How does a small protein grip a site that mixes greasy side chains with polar groups and stretches of loop backbone? On the bacterial damage-inducible protein DinB, helices and loops present aromatic rings, leucines and histidines close together. A binder has to cover the nonpolar surface while compensating the polar groups for any water it displaces.

The DinB target sequence: MISPSYCQQMAAYNQHLNQQIIAVCHTLSQVELDRDRGAFFGSIQATLNHLYFGDRIWLGRFQRQPYHAPNLGHELFTQFAEYCQARQDCDDQILSWAHDLTDDWLSQDLEYHSPLYQQTIIRPQWFLVTHLFNHQTHHRGQITTLLSQLGLDVGVTDLPWVVSPLR

The starting design, a 76-residue minibinder: QFYEDGNLSDEELLKKVLKAMKVEEEGFDFKQVYMPSGKIINSEKDEKVLEELAKKYGLSLEGMKRLVKIVKMLRV

Co-folded model of the target and the binder:
């Protein structure tokens, strides 16, 4: 299973990459951020909203403090500045949460309800934490693709260059 | 004429559609578990398909678009 050290490194990678993406997205107007570009969520802003939502849902499950999202049939953030503040706060919380992880906690099961499948699901916490980081990278790949199609470069995304190994 | 679905919570809207879909039972079928959400999501690609599913589920076109967003967001 993954280690607490791995989780701390991936939490730091997440924060770093989100900061890189935010820096590039600041060069775009809200109209450009909201434009439907044919992506899975349509626009850059909608994809950022889903990234934030996914992180909050999983963090709430791991911490036994369920996230109560606004109406999901509407955009979570309509203003990029509000997303940026919420993203920064969430990344700080993910870092703090990852700092406190133990091998014992990672080896235990988490029980959660899936509203999409109307089922209770039981899985090891290390497996679901792996999913959290994969989900982040998956959707950041969608964002960096959209930015690249606009001629914008987010910079270096390689883990070994953006995060120092824990000792 | 179906603005009644505007009063439904996200969970109530989702349950209404899942009840309208028949979910088969014997054994496990991971593709069958994903097919209902995939069908809903893919309806966004073609407005005529979106309208047909809205009619099938007893939703306004706006309610169906809302459902698509909910189903996409819940894929976490």
């Amino acid at each position: 299973m993954i280690s607490p050290s791995y989780c701390q490194q991936m939490a730091a990678y997440n924060q770093h990459l989100n900061q890189q993406i935010i820096a590039v997205c600041h060069t775009l107007s809200q109209v450009e951020l909201d434009r439907d570009r044919g992506a899975f969520f349509g626009s850059i802003q909608a994809t950022l909203n889903h990234l934030y939502f996914g992180d909050r849902i999983w963090l709430g499950r791991f911490q036994r403090q369920p996230y109560h999202a606004p109406n999901l049939g509407h955009e979570l953030f309509t203003q990029f500045a509000e997303y940026c503040q919420a993203r920064q706060d969430c990344d700080d919380q993910i870092l703090s949460w990852a700092h406190d992880l133990t091998d014992d906690w990672l080896s235990q099961d988490l029980e959660y309800h899936s509203p999409l499948y109307q089922q209770t699901i039981i899985r090891p916490q290390w497996f679901l934490v792996t999913h959290l980081f994969n989900h982040q990278t998956h959707h950041r790949g969608q964002i960096t693709t959209l930015l690249s199609q606009l001629g914008l470069d987010v910079g270096v995304t390689d883990l070994p260059w953006v995060v120092s190994p824990l000792r | 004429q179906f603005y009644e679905d505007g009063n439904l919570s996200d969970e109530e809207l989702l349950k209404k559609v899942l009840k309208a879909m028949k979910v088969e039972e014997e054994g496990f079928d991971f593709k069958q578990v994903y097919m209902p959400s995939g069908k809903i999501i893919n309806s966004e690609k073609d407005e005529k398909v979106l309208e047909e599913l809205a009619k099938k589920y007893g939703l306004s076109l706006e309610g169906m678009k809302r459902l698509v967003k909910i189903v996409k967001m819940l894929r976490v």

All structures and outcomes here come from computer prediction, and none has been confirmed by experiment. Each trial alters the reference, meaning the best design so far, and every change is to a binder residue.

What does L18M/I70Q/V76A do to the starting design? L18 in the first helix touches target Q118, and I70 in the fourth rests on target L72. The terminal V76 lies against target F53, G54 and I57, its backbone hydrogen-bonded to W58 and H131. The modelled interaction gets much weaker, and the variant cannot be placed reliably on DinB. Trimming one nonpolar side chain and making another polar plausibly costs packing, but no single change can be blamed.

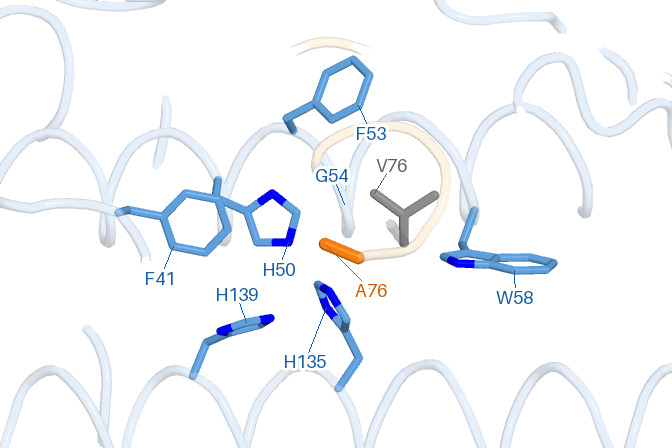
V76A, with the variant laid onto the earlier pose, showing the old side chain in gray, the new in orange and target residues including F53, G54 and W58 in blue. These views use one predicted model apiece and draw its polar contacts as dashes; the text follows the consensus of the predictions, so the two can differ.

How does L18H/F28L/S37I fare? L18 touches target Q118, loop residue F28 has no consistent partner, and S37 in the second helix only grazes target L116. The modelled interaction becomes much stronger, and this design is the new reference. H18 hydrogen-bonds to the backbone of target L116 and lies against Y117 and Q118, while I37 presses on L116. Binder E11 also gains a hydrogen bond to target Q118, and binder M73 gains a backbone hydrogen bond to target H50 and contact with L72. Fuller coverage around target L116 probably helps, though the three changes cannot be separated.

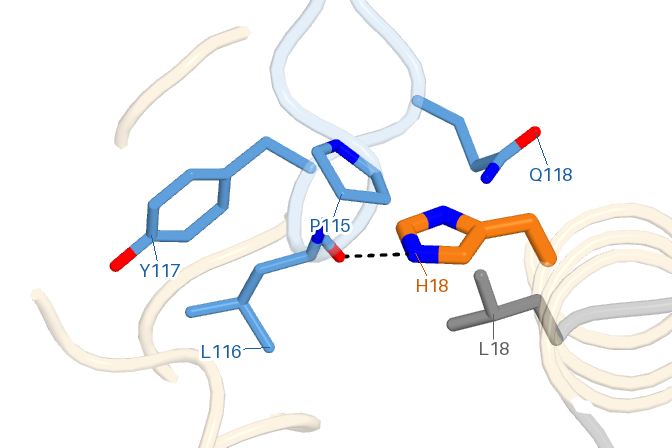
L18H beside target P115, L116, Y117 and Q118.

What follows from the charge reversal R75E? R75, in the binder's tail, touches target L116 and bonds through its backbone to H50. The modelled interaction weakens. E75 keeps both contacts, although binder K69 leaves target G73. The negative charge may be unwelcome, but the local contacts do not explain the loss.

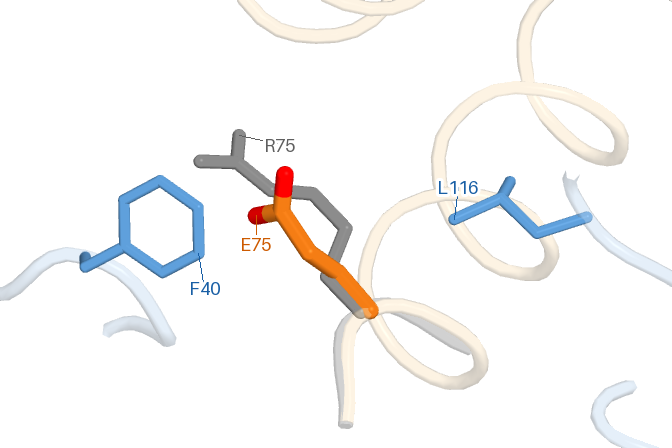
R75E with target F40 and L116.

What happens with M73F/L74M/V76I, all near the chain's end? M73 contacts target H50, F53 and L72; L74 contacts target F53, L72, P115 and L116; and V76 meets target F53, G54 and I57. The result is a much weaker modelled interaction. F73 trades target F53 and L72 for F41, N49, G73 and H74, M74 loses target F53, and I76 keeps valine's partners. Binder D10 and E11 lose their hydrogen bonds too. The new shapes may fit poorly around target F53 despite remaining nonpolar.

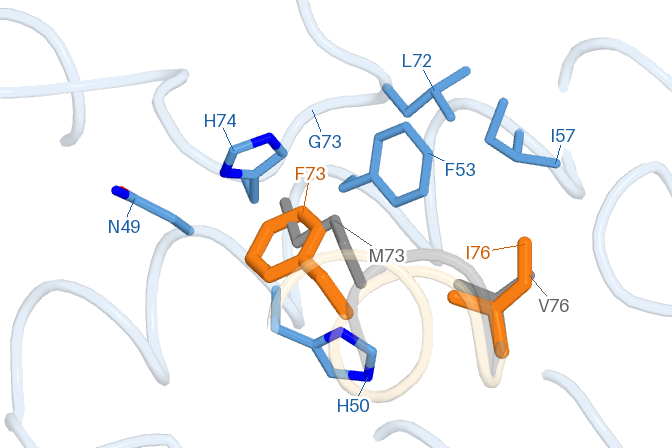
V76I and M73F among target residues including H50, F53, I57 and L72.

Where does E11L/K69Y/I70V lead? E11 bonds to target Q118, while K69 and I70 touch target G73 and L72, respectively. Here the modelled interaction gets weaker. Y69 spreads along target L72 to E75 and hydrogen-bonds to E75, V70 keeps its partner, and L11 merely brushes target P115. Binder L14, H18 and M73 each lose some packing, which may outweigh what the tyrosine adds.

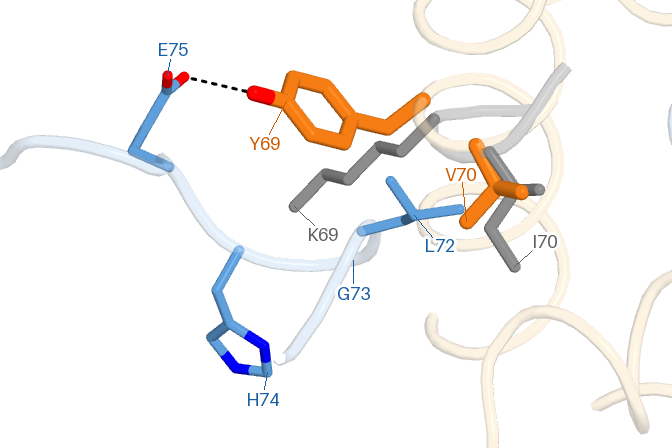
K69Y and I70V alongside target L72, G73, H74 and E75.

What is the effect of V33M/R66L/M73R? V33 in the second helix rests on target Y117, R66 in the fourth scarcely reaches target N71, and M73 sits among target H50, F53 and L72. The modelled interaction weakens sharply. M33 retains its partner and L66 meets target G73. R73 still touches target F53, forms a salt bridge with E75 and bonds to the backbone of L72 and H74, but gives up H50. Those polar links may be poor compensation for methionine's fit, although the other changes could contribute.

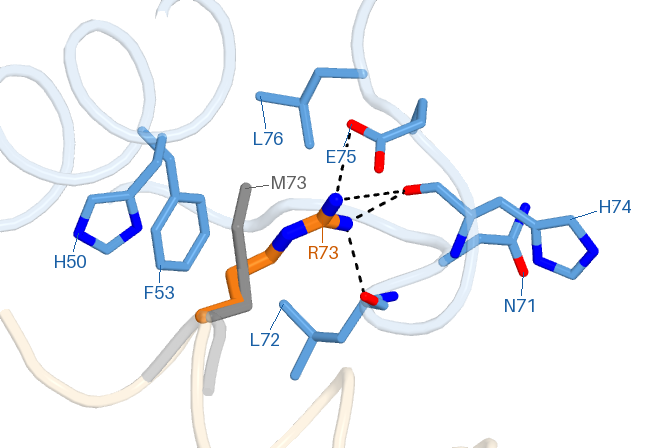
M73R with target residues including H50, F53, L72, H74 and E75.

Does K22V matter, given that this loop lysine has no lasting contact with DinB? It does, as the modelled interaction gets weaker. V22 has no steady partner either. Elsewhere, binder I37 gains target Y117, while binder E11, K69 and M73 lose contacts. An indirect effect on the binder's shape is possible, but the cause is unclear.

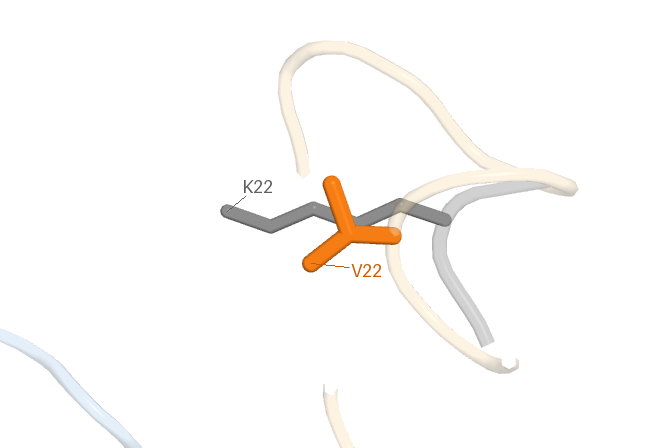
K22V, with no target residue near enough to be drawn.

How does the reference respond to D10F/L14F/K69R? In the first helix, D10 hydrogen-bonds to the backbone of target L72 and L14 touches target P115, while K69 in the fourth meets target G73. A weaker modelled interaction results. F10 now rests on target P115, F14 on target Q118, and R69 bonds to the backbone of target G73. The hydrogen bonds from binder positions 10, 11 and 18 disappear, suggesting that the two rings shift the first helix.

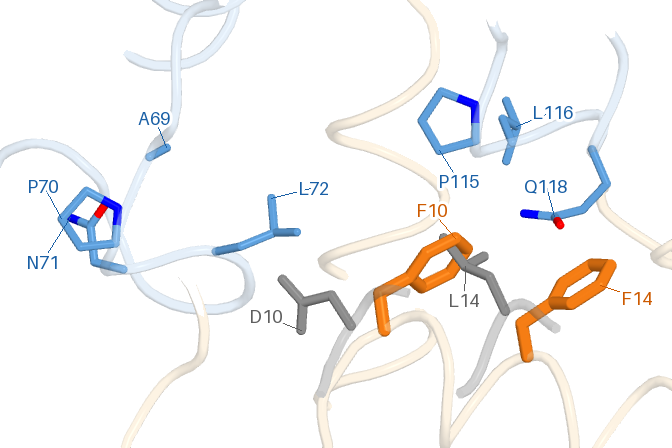
D10F and L14F near target residues including L72, P115 and Q118.

What about D10E/L14F/R75K, which preserves every charge? D10 bonds to the backbone of target L72, L14 touches target P115, and R75 contacts target H50 and L116. The modelled interaction gets far weaker. E10 touches target L72 without the hydrogen bond, F14 covers target P115 and L116, and K75 adds target F40 and a backbone bond to H135. Glutamate's extra carbon may misplace the carboxylate, and phenylalanine may again disturb the helix, but neither is tested alone.

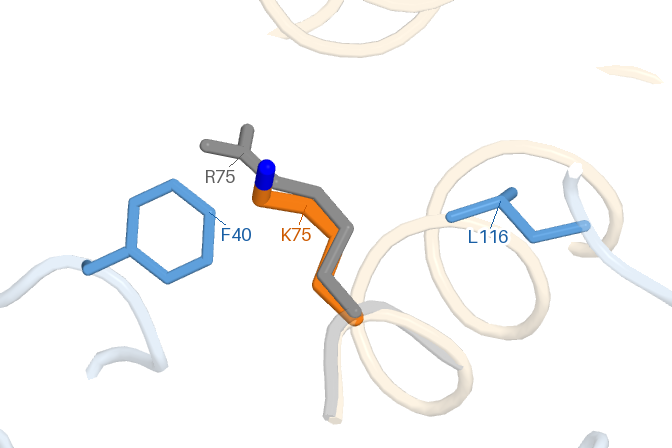
R75K beside target F40 and L116.

What does K69R do on its own, replacing the lysine that touches target G73? The modelled interaction stays about the same, and the reference keeps lysine. R69 adds a hydrogen bond to the backbone of target G73 and a salt bridge with E75, while binder M73 loses target L72. Competition from water may leave such polar links little net value. This also points to the phenylalanines as the likelier problem in D10F/L14F/K69R.

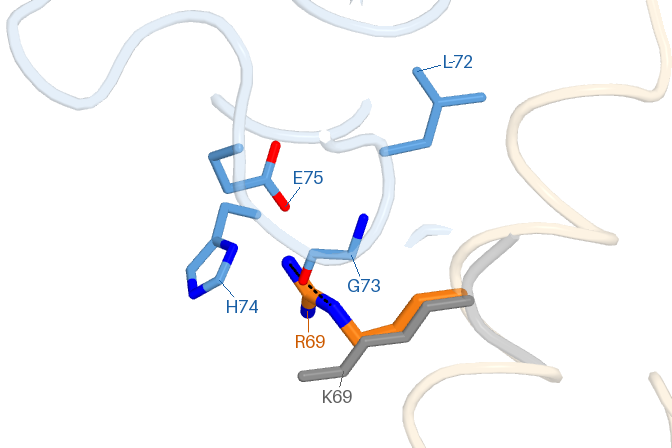
K69R with target L72, G73, H74 and E75.

How does D10L/V71I/L74I turn out? D10 bonds to the backbone of target L72, V71 in the fourth helix touches target L116, and L74 spans target F53, L72, P115 and L116. The modelled interaction is much weaker. L10 hardly reaches target L72, I74 loses it, and I71 keeps its partner. Binder R75 also loses its backbone bond to target H50. A loosened hold around target L72 is a plausible cause, since leucine cannot replace aspartate's hydrogen bond and isoleucine branches closer to the backbone than leucine.

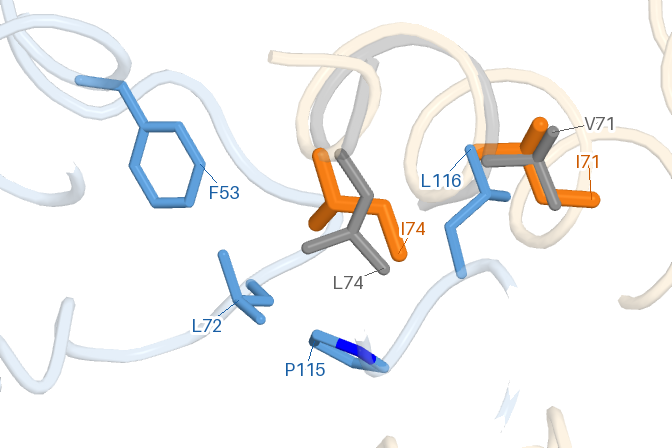
L74I and V71I against target F53, L72, P115 and L116.

What happens when D10M alone replaces the aspartate bonded to the backbone of target L72? The modelled interaction gets weaker. M10 finds no steady partner, and binder K69 and L74 lose target G73 and L72, respectively, although binder E11 gains a bond to target H113. The short carboxylate probably helps pin this target loop, consistent with every replacement tried at position 10 losing that hydrogen bond.

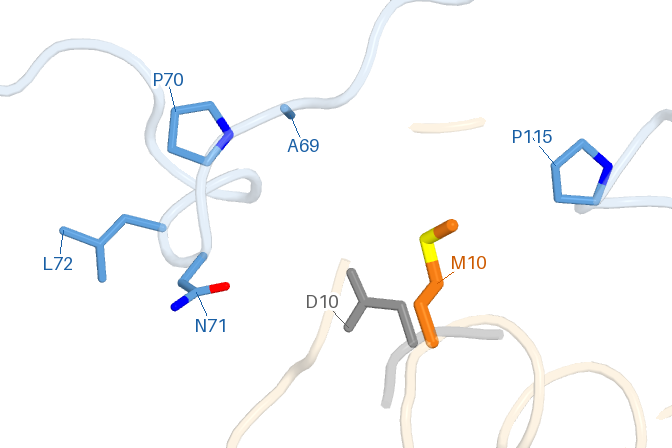
D10M near target A69, P70, N71, L72 and P115.

How does a different ring, H18Y, compare? H18 bonds to the backbone of target L116 and lies against Y117 and Q118. The modelled interaction is essentially unchanged, so histidine stays. Y18 keeps only the contact with target Q118, and binder E11 loses its bond to that residue. Histidine's hydrogen bond therefore seems dispensable, at least when tyrosine fills the space.

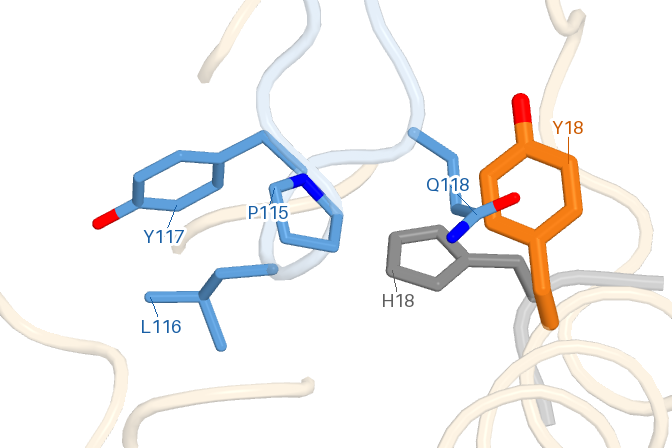
H18Y beside target P115, L116, Y117 and Q118.

What comes of G38V, at a second-helix position with no regular target contact? The modelled interaction gets stronger, and the change joins the reference. V38 has no steady contact either, but its neighbour I37 gains target Y117. Binder H18 gains a hydrogen bond to target Q118 while leaving Y117, and binder E11 and L14 lose contacts. Replacing flexible glycine may steady the helix, though the contacts alone do not explain the gain.

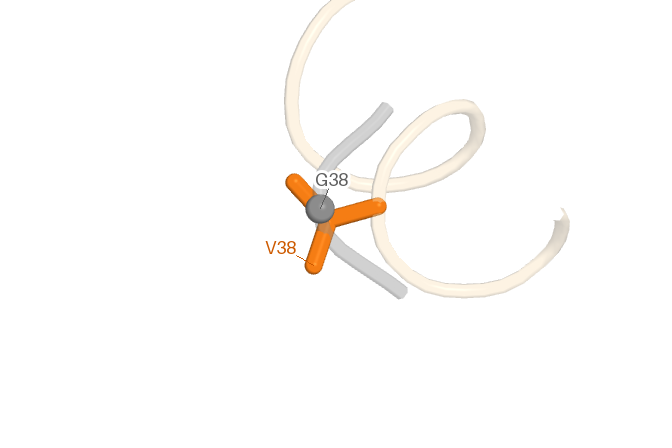
G38V, with no target residue close enough to appear.

What do the acidic changes L28D/F30D/K69E bring? In the current reference, the backbone of L28 bonds to target Q119, F30 in the second helix rests on target Y117, and K69 touches target G73. The modelled interaction becomes far weaker. Neither aspartate holds a target contact, and E69 only skims target H74. Losing nonpolar cover on target Y117 and placing an acid near target E75 could both contribute.

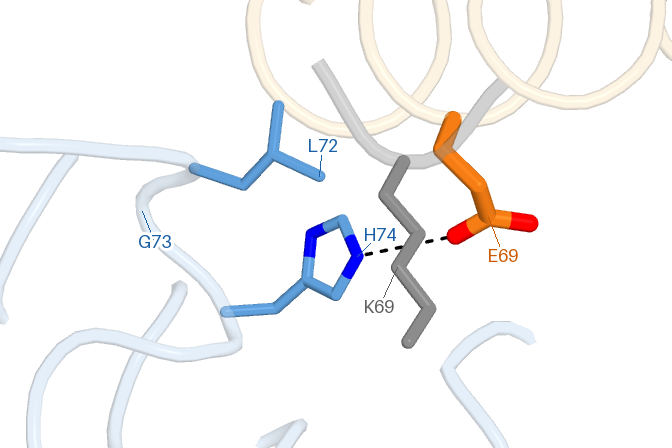
K69E with target L72, G73 and H74.

The best design overall carries L18H/F28L/S37I/G38V. Its interface is confidently predicted, and its modelled interaction is much stronger than that of the starting design.

Its sequence: QFYEDGNLSDEELLKKVHKAMKVEEEGLDFKQVYMPIVKIINSEKDEKVLEELAKKYGLSLEGMKRLVKIVKMLRV

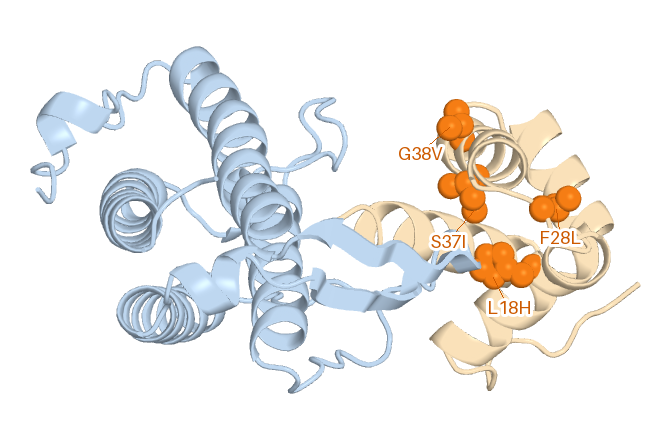
The whole final complex, with the target pale blue, the binder pale orange and side chains that differ from the start as orange spheres.

The predictions favor a binder whose end fits closely around target F53, with nonpolar M73, L74 and V76 and with backbone hydrogen bonds to target H50, W58 and H131. They favor a short aspartate at position 10 for the backbone of target N71 and L72. Around target L116 to Q118, the preferred design offers nonpolar F30, V33, I37 and V71, aromatic Y34, and a histidine or tyrosine ring at 18. Lysine or arginine serves at 69, arginine is preferred to glutamate at 75, and away from the contact surface lysine at 22 and valine at 38 are favored.

The predictions discourage replacing D10 and, on the evidence of combined changes only, reshaping positions 73, 74 and 76, putting phenylalanine at 14, or placing acids at 28, 30 and 69. They give no reason to trade close nonpolar packing for extra hydrogen bonds or salt bridges.